# Fitting a nanobody to a bacterial ATPase domain

The binder covers a mostly helical surface where hydrophobic side chains lie among charged ones. That surface belongs to the target, a bacterial histidine kinase/HSP90-like ATPase domain-containing protein.

Target sequence: MESQDFHKLLEQRRTFFCYSGLLSEDVLSTFSSIVREQVNEMEDDAEITKRVFGIFVEQAQNVIRYSKERIATGGTGTVAISRAEDGFLVEAINPMDEQNVVDLRQNLAELKVMDSKELRRAYKQRLRDGPPEGSKGAGLGFIEMARKADRFEFDFVGSTELLFVFKVWIKEVSS

Starting nanobody: QVQLVESGGGLVQPGRSLRLSCAASGYTSDLYNAAWYRQAPGKQRELVASINGYGSLDYADSVKGRFTISRDNGKNTVYLQMNSLKPEDTAVYYCNVFHYDYWGQGTQVTVSS

The two are predicted to dock like this:
Amino acid sequence: MESQDFHKLLEQRRTFFCYSGLLSEDVLSTFSSIVREQVNEMEDDAEITKRVFGIFVEQAQNVIRYSKERIATGGTGTVAISRAEDGFLVEAINPMDEQNVVDLRQNLAELKVMDSKELRRAYKQRLRDGPPEGSKGAGLGFIEMARKADRFEFDFVGSTELLFVFKVWIKEVSS
Amino acid sequence: QVQLVESGGGLVQPGRSLRLSCAASGYTSDLYNAAWYRQAPGKQRELVASINGYGSLDYADSVKGRFTISRDNGKNTVYLQMNSLKPEDTAVYYCNVFHYDYWGQGTQVTVSS
């Protein structure tokens, strides 16, 4: 892919932040102030800014914890934030172990059909349980993103290298 | 390795106050998600208070209005301010952070005459 094609792709998607590589807690901490500043310059509503930033952090931490390509300090993946027509798109992509696909797909599909009352109940249940593993359903981070998103989509893509894709849209307050 | 150090527990009389602290070390990110849990002898662990990266606060009904969770990201510390303490608040209190993956060792709070 030529450099101008890469530039046009990012411009066309209106991507204003993109990180691709090894993501660690230190890297996330370094970028967090930059991301917060960029979102604040684009959005006056503090509630929307908190949602965008919170979802960015959550998605980055999911890459750190769940990427198939991991070392002790972090995981490989991509996190990007783009300006959408009516808000923001926050997306993450990471290599995924085939062993994790069945459970994760089922857990996320269950979240996708929950209404706001069901999501709130699921969040409180997961928070109360506070277990490190062995619990049914999606992890606390995915439940909270589902609660804070206006829309989310997930996919498992690729033939040789399986990639997990998670997209969250956050709408600006209208009318 | 992330380590959590809880402090501020002790023996106090009913109606008094304590402030629990949970300090994180061995890590550089902000404390976006944190919670306090407690476990009394012979009882199941229960959520006391939580704060997350979206600013949402949750309190157990038994402590609402008396306890306040807060954080100071500049010091990587989470606090639990406990006012109007009752004998029923006697328990070991545990801090939990970072999507609730890391636990502290706990600090004993005893409310007794």

All structures and binding changes here are computed, not measured. Numbering is sequential along each chain, not by an antibody scheme. Each step alters the binding loops (CDRs) of the working design, the best so far, and only improvements carry forward.

## 1. Positions 32 and 58

Binder Tyr32 rests on target Phe53 and Val57, while binder Asp58 pairs with target Lys124 and touches Leu127. Is binding predicted to improve with methionine in place of Tyr32 and serine in place of Asp58?

No, it worsens, and no reliable pose emerges. Losing either the aromatic packing or the salt bridge could be responsible.

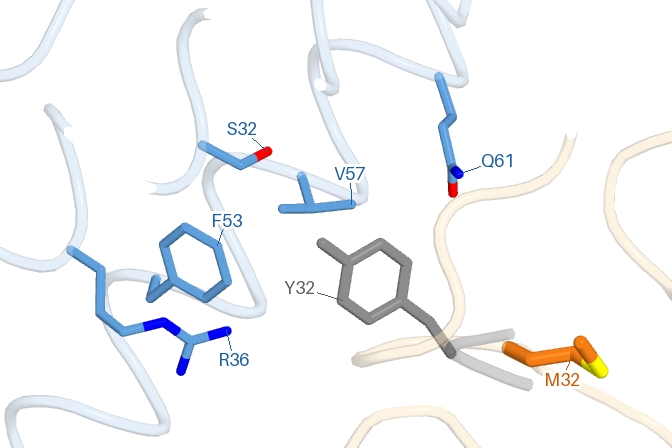
Methionine (orange) in place of Tyr32 (gray), with target Phe53 and Val57 (blue). Only one of the repeated predictions is pictured each time, with dashes for its possible hydrogen bonds; some don't hold up in repeat predictions, and the text doesn't count them.

## 2. Positions 29 and 50

Binder Ser29 grazes target Glu25, and binder Ser50 lies against target Leu127. Do glycine in place of Ser29 and glutamate in place of Ser50 enhance predicted affinity?

No, they diminish it. The pose is uncertain, but a charge pressed against hydrophobic leucine may be costly.

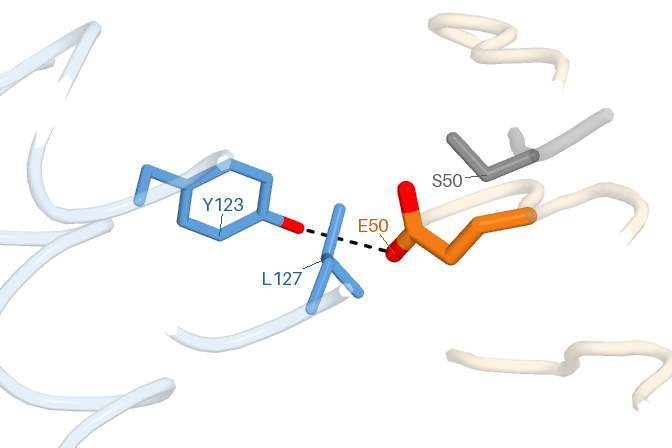
Glutamate in place of Ser50, with target Tyr123 and Leu127.

## 3. Positions 54 and 99

Binder Tyr54 contacts target Gly54, Ile55, Glu144 and Lys148; binder His99 hydrogen-bonds to target Glu58 and Gln61. How do histidine in place of Tyr54 and glutamate in place of His99 affect modelled binding?

It decreases sharply, leaving no dependable pose. The smaller ring may pack poorly, or target Glu58 may repel the new acid.

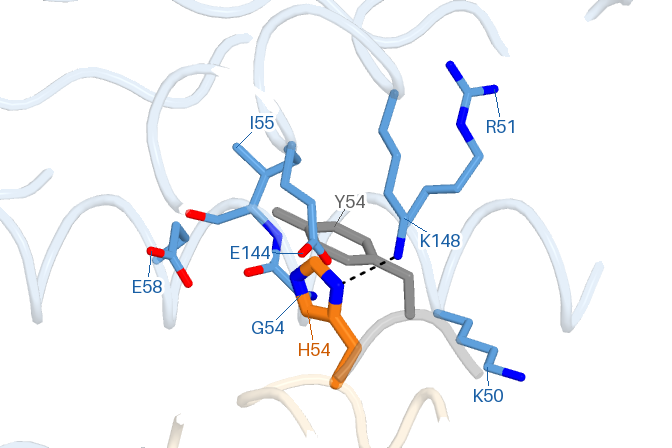
Histidine in place of Tyr54, with target Ile55, Glu144 and Lys148.

## 4. Positions 54 and 99

Starting from those same contacts, is binding predicted to improve with tryptophan in place of Tyr54 and threonine in place of His99?

No, it stays about the same. Tryptophan covers target Gly54, Glu58, Glu144 and Lys148, and threonine touches Gln61. A large aromatic apparently preserves the packing, and the histidine's hydrogen bonds seem dispensable in this pairing.

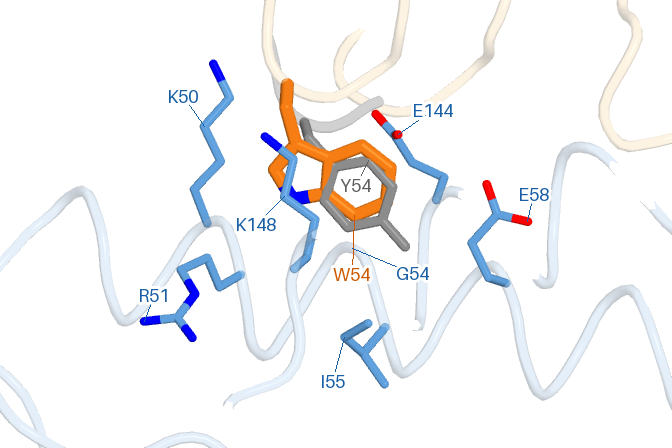
Tryptophan in place of Tyr54, with target Gly54, Glu144 and Lys148.

## 5. Position 30

Binder Asp30, in CDR1, only brushes target Arg36. Does glutamate in place of Asp30 enhance predicted affinity?

No, it is comparable. The longer acid forms a salt bridge with Arg36, perhaps offset by the cost of shedding water.

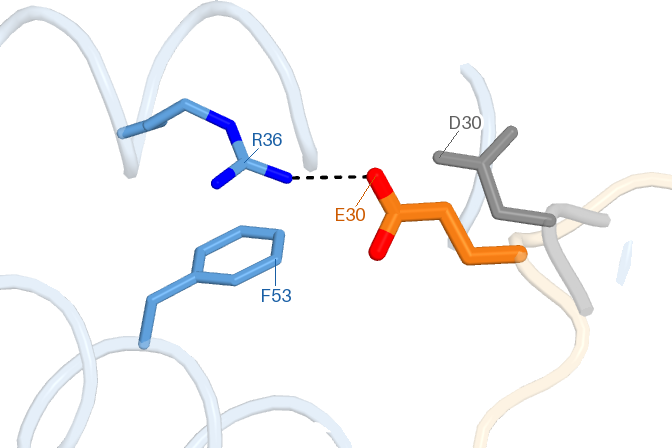
Glutamate in place of Asp30, with target Arg36 and Phe53.

## 6. Positions 58 and 100

Binder Asp58 pairs with target Lys124, while binder Tyr100 has no consistent partner. How do arginine in place of Asp58 and glycine in place of Tyr100 affect computed binding?

It decreases greatly. No trustworthy pose shows why, though repulsion between arginine and Lys124 is plausible.

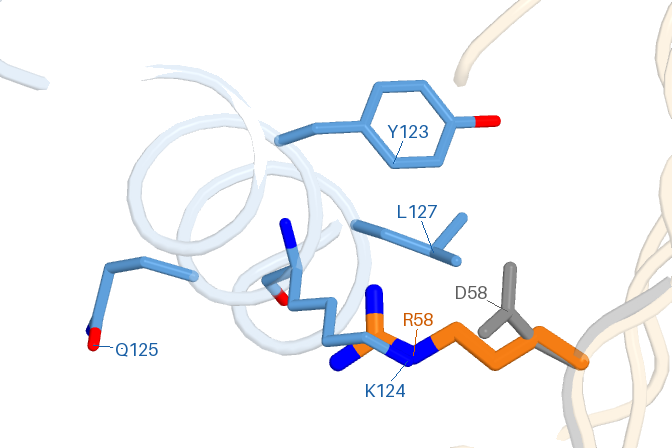
Arginine in place of Asp58, overlaid on the earlier pose, with target Lys124 and Leu127.

## 7. Positions 29 and 55

Binder Ser29 skims target Glu25, and binder Gly55 makes no lasting contact. Is binding predicted to improve with glycine in place of Ser29 and aspartate in place of Gly55?

Yes, and both join the working design. The glycine backbone hydrogen-bonds to target Ser29, and the aspartate forms a salt bridge with target Lys50. Binder Tyr27, Phe98 and Tyr100 also gain contacts. Loop flexibility, charge pairing or both may help.

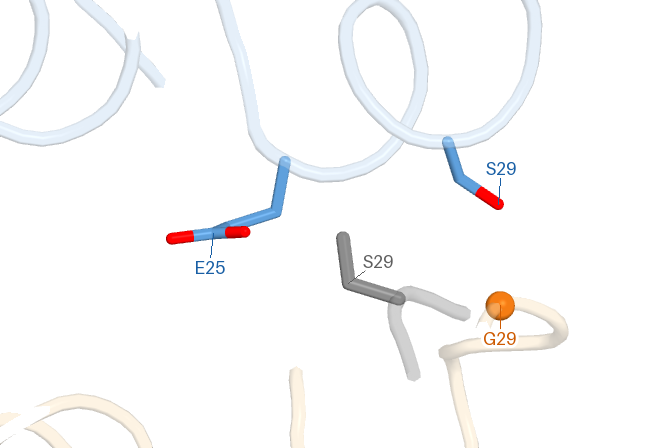
Glycine in place of binder Ser29, with target Glu25 and Ser29.

## 8. Positions 30 and 54

Binder Asp30 now pairs with target Arg36, and binder Tyr54's patch includes target Arg51 and Lys148. Do glutamine in place of Asp30 and arginine in place of Tyr54 enhance predicted affinity?

No, it is greatly diminished, with the pose unresolved. Removing a salt bridge and placing arginine among positive charges could each hurt.

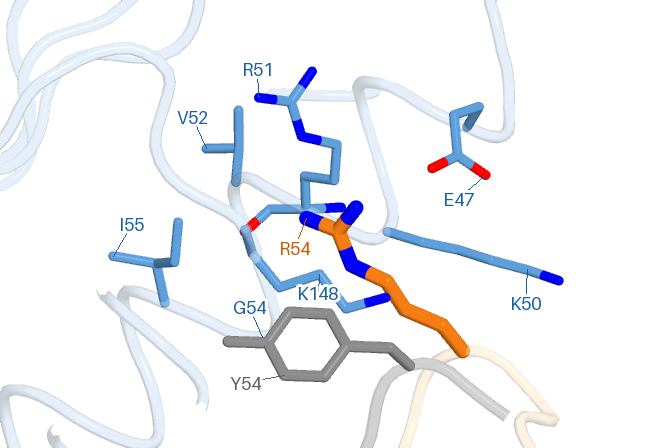
Arginine in place of Tyr54, overlaid on the earlier pose, with target Lys50, Arg51 and Lys148.

## 9. Positions 98 and 100

In CDR3, Phe98 touches target Glu25, while Tyr100 hydrogen-bonds to the target's Arg126 backbone and meets its Gly130, Pro131 and Leu140. How do glutamine in place of Phe98 and glycine in place of Tyr100 affect modelled binding?

It increases, and both are kept. Glutamine hydrogen-bonds to target Gln61 and, through backbone, Arg65; glycine scarcely reaches Pro131. CDR1 trades contacts with target Ser29 and Arg36 for hydrogen bonds to Glu25 and Asp26. The new polar contacts may outweigh the lost packing, though neither substitution can be credited alone.

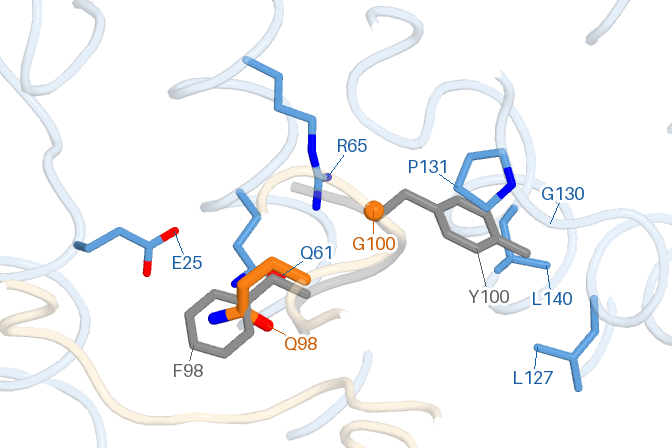
Glutamine in place of Phe98 and glycine in place of Tyr100, with target Gln61, Arg65 and Pro131.

## 10. Positions 29 and 54

Binder Gly29 lightly meets target Glu25, Asp26 and Ser29, while binder Tyr54 spans its patch from target Arg51 to Lys148. Is binding predicted to improve with asparagine in place of Gly29 and leucine in place of Tyr54?

No, it is far worse. The binder shifts, asparagine finds no stable partner, and leucine retains only Lys148. Lost aromatic packing and broken CDR1 hydrogen bonds probably contribute.

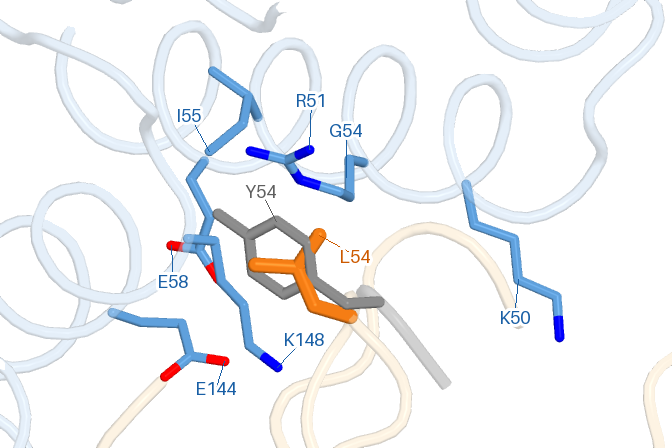
Leucine in place of Tyr54, with target Arg51, Glu144 and Lys148.

## 11. Position 101

Binder Asp101 forms a salt bridge with target Arg65. Does glutamate in place of Asp101 enhance predicted affinity?

No, it is comparable. The bridge persists, and extra packing against Arg65 seems to add little.

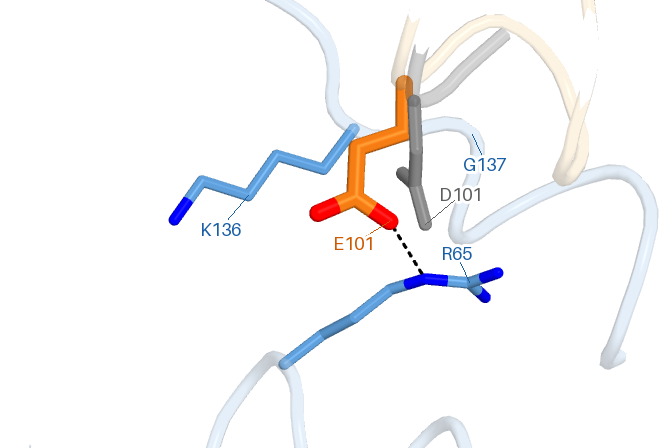
Glutamate in place of Asp101, with target Arg65 and Lys136.

## 12. Positions 29 and 100

Binder Gly29 grazes target Glu25, Asp26 and Ser29, and binder Gly100 brushes target Pro131. How do histidine in place of Gly29 and leucine in place of Gly100 affect computed binding?

It is essentially unchanged. Histidine meets target Glu25 and Ser29, and leucine reaches Lys136. Contacts lost by binder Tyr27, Tyr32 and Asn33 may cancel the gains.

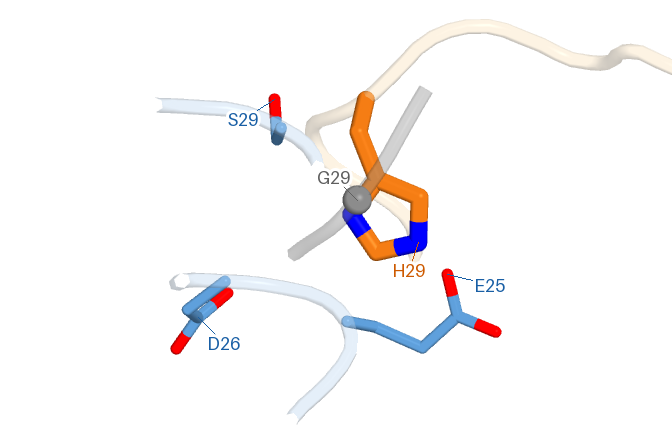
Histidine in place of Gly29, with target Glu25, Asp26 and Ser29.

## 13. Position 30

Binder Asp30 now hydrogen-bonds to target Ser29. Is binding predicted to improve with asparagine in place of Asp30?

No, it stays about the same. The amide hardly touches that serine, suggesting that neither the bond nor the charge matters much.

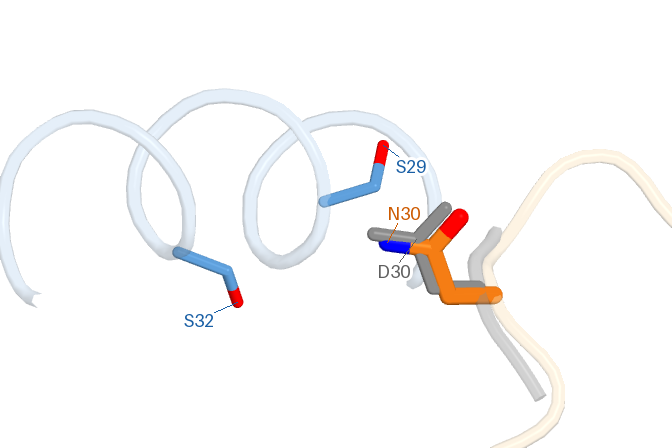
Asparagine in place of Asp30, with target Ser29 and Ser32.

## 14. Position 52

Binder Asn52, in CDR2, hydrogen-bonds to target Tyr123. Does aspartate in place of Asn52 enhance predicted affinity?

No, it is diminished. Aspartate pairs with target Arg147, the binder moves, and CDR1 loses hydrogen bonds to target Glu25 and Asp26. The charge may draw the binder out of a better fit.

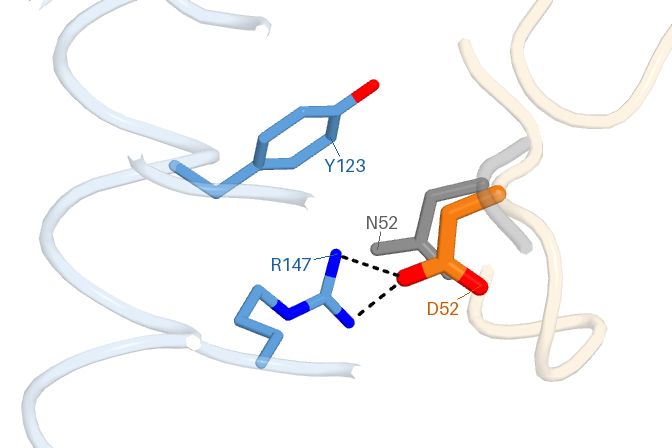
Aspartate in place of Asn52, with the earlier binder overlaid on the new pose beside target Tyr123 and Arg147.

## 15. Position 53

Binder Gly53, in CDR2, just reaches target Gly54. How does alanine in place of Gly53 affect modelled binding?

It increases, and alanine enters the working design. Its methyl group rests on target Val57, probably filling a small hydrophobic gap. Binder Leu47 and Asp58 also gain packing against target Arg128 and Lys124, respectively.

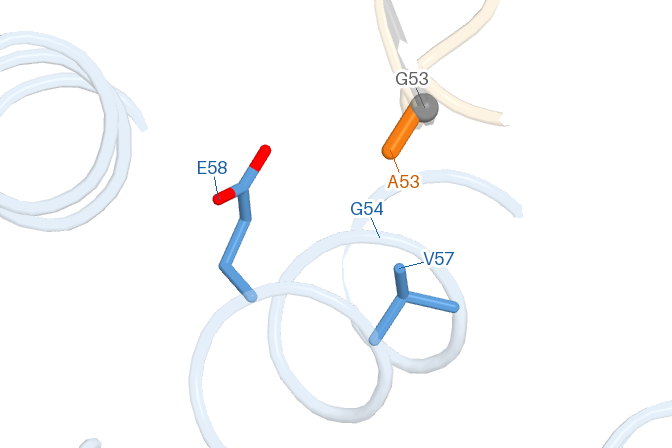
Alanine in place of Gly53, with target Gly54, Val57 and Glu58.

## 16. Positions 32 and 101

Binder Tyr32 contacts target Leu28, Phe53 and Val57 and hydrogen-bonds to Ser32. Binder Asp101 pairs with target Arg65 but lies near Glu25. Is binding predicted to improve with tryptophan in place of Tyr32 and arginine in place of Asp101?

No, it is about the same. Tryptophan keeps Phe53 and Val57, while arginine sits near the like-charged Arg65. The contacts do not clearly explain why losing the salt bridge is tolerated.

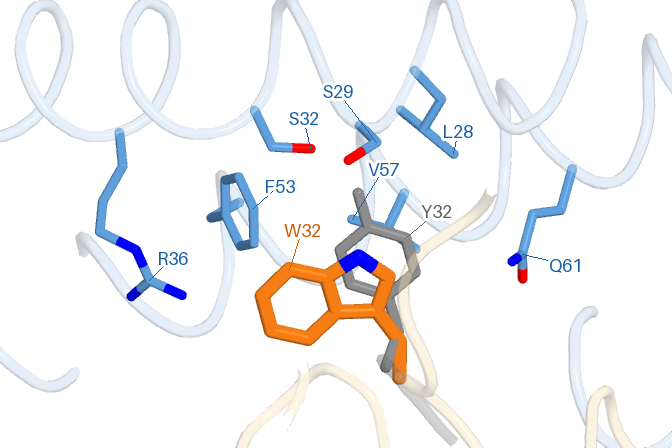
Tryptophan in place of Tyr32, with target Leu28, Phe53 and Val57.

## 17. Position 52

Binder Asn52 now hydrogen-bonds to target Tyr123 and Glu144. Does arginine in place of Asn52 enhance predicted affinity?

No, it is greatly diminished. Arginine keeps the Tyr123 bond and forms salt bridges with target Glu58 and Glu144, but binder Tyr54 loses target Arg51 and Gly54. The added bulk probably disrupts neighboring packing.

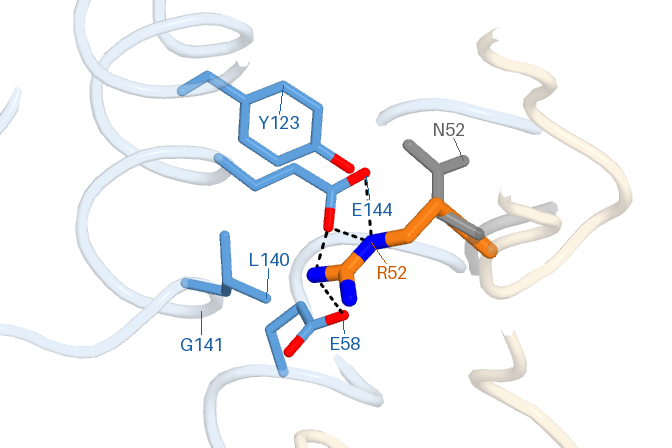
Arginine in place of Asn52, with target Glu58, Tyr123 and Glu144.

## 18. Position 53

Binder Ala53 sits against target Val57. How does asparagine in place of Ala53 affect computed binding?

It decreases. Asparagine still touches Val57 and hydrogen-bonds to the target's Gly54 backbone and Glu58, but binder Tyr54 and His99 lose their packing against Glu58. Crowding may cost more than the bonds return.

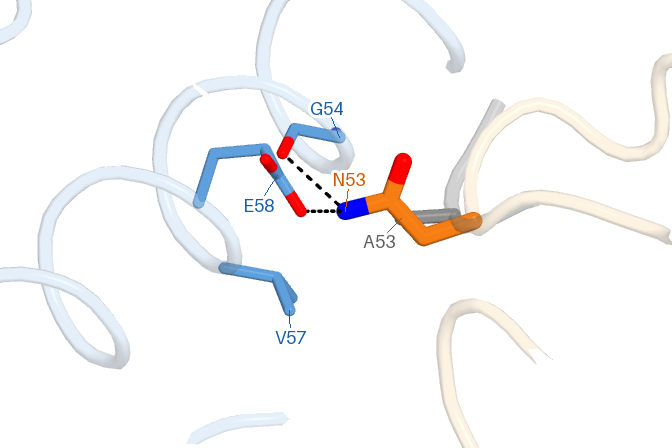
Asparagine in place of Ala53, with target Gly54, Val57 and Glu58.

## What does this target want from a binder?

The best design combines the substitutions from steps 7, 9 and 15: Gly29, Ala53, Asp55, Gln98 and Gly100. It is predicted to bind far better than the start, with moderate confidence in its interface.

Final sequence: QVQLVESGGGLVQPGRSLRLSCAASGYTGDLYNAAWYRQAPGKQRELVASINAYDSLDYADSVKGRFTISRDNGKNTVYLQMNSLKPEDTAVYYCNVQHGDYWGQGTQVTVSS

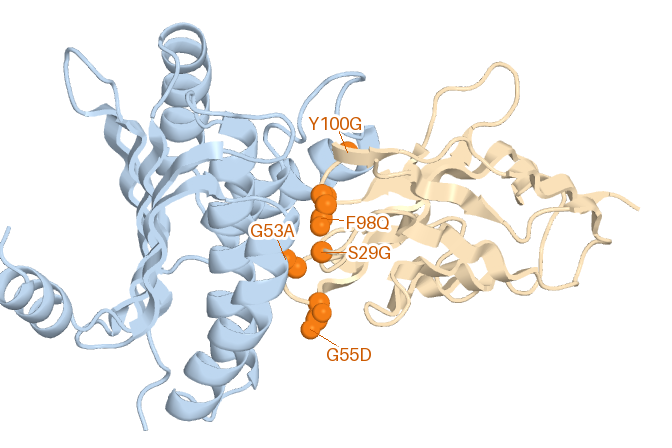
The final complex, target pale blue and binder pale orange, with side chains that differ from the start as orange spheres.

The predictions favor a closely fitted CDR2: a compact, neutral amide at 52 for target Tyr123 and Glu144, a methyl group at 53 for target Val57, and a large aromatic at 54. They also seem to favor a small residue at 50 beside target Leu127 and an acid at 58 facing target Lys124, although positions 50, 54 and 58 change only in paired substitutions.

Elsewhere, the favored interface has an aromatic at 32 against target Phe53 and Val57, glutamine at 98 together with glycine at 100, and framework Tyr37 and Leu47 against target Leu127. Binder positions 30 and 101 appear tolerant.

The predictions argue against charge at 52, a larger polar residue at 53, and giving up the large ring at 54. An added salt bridge or hydrogen bond can accompany weaker predicted binding when neighboring contacts are disturbed.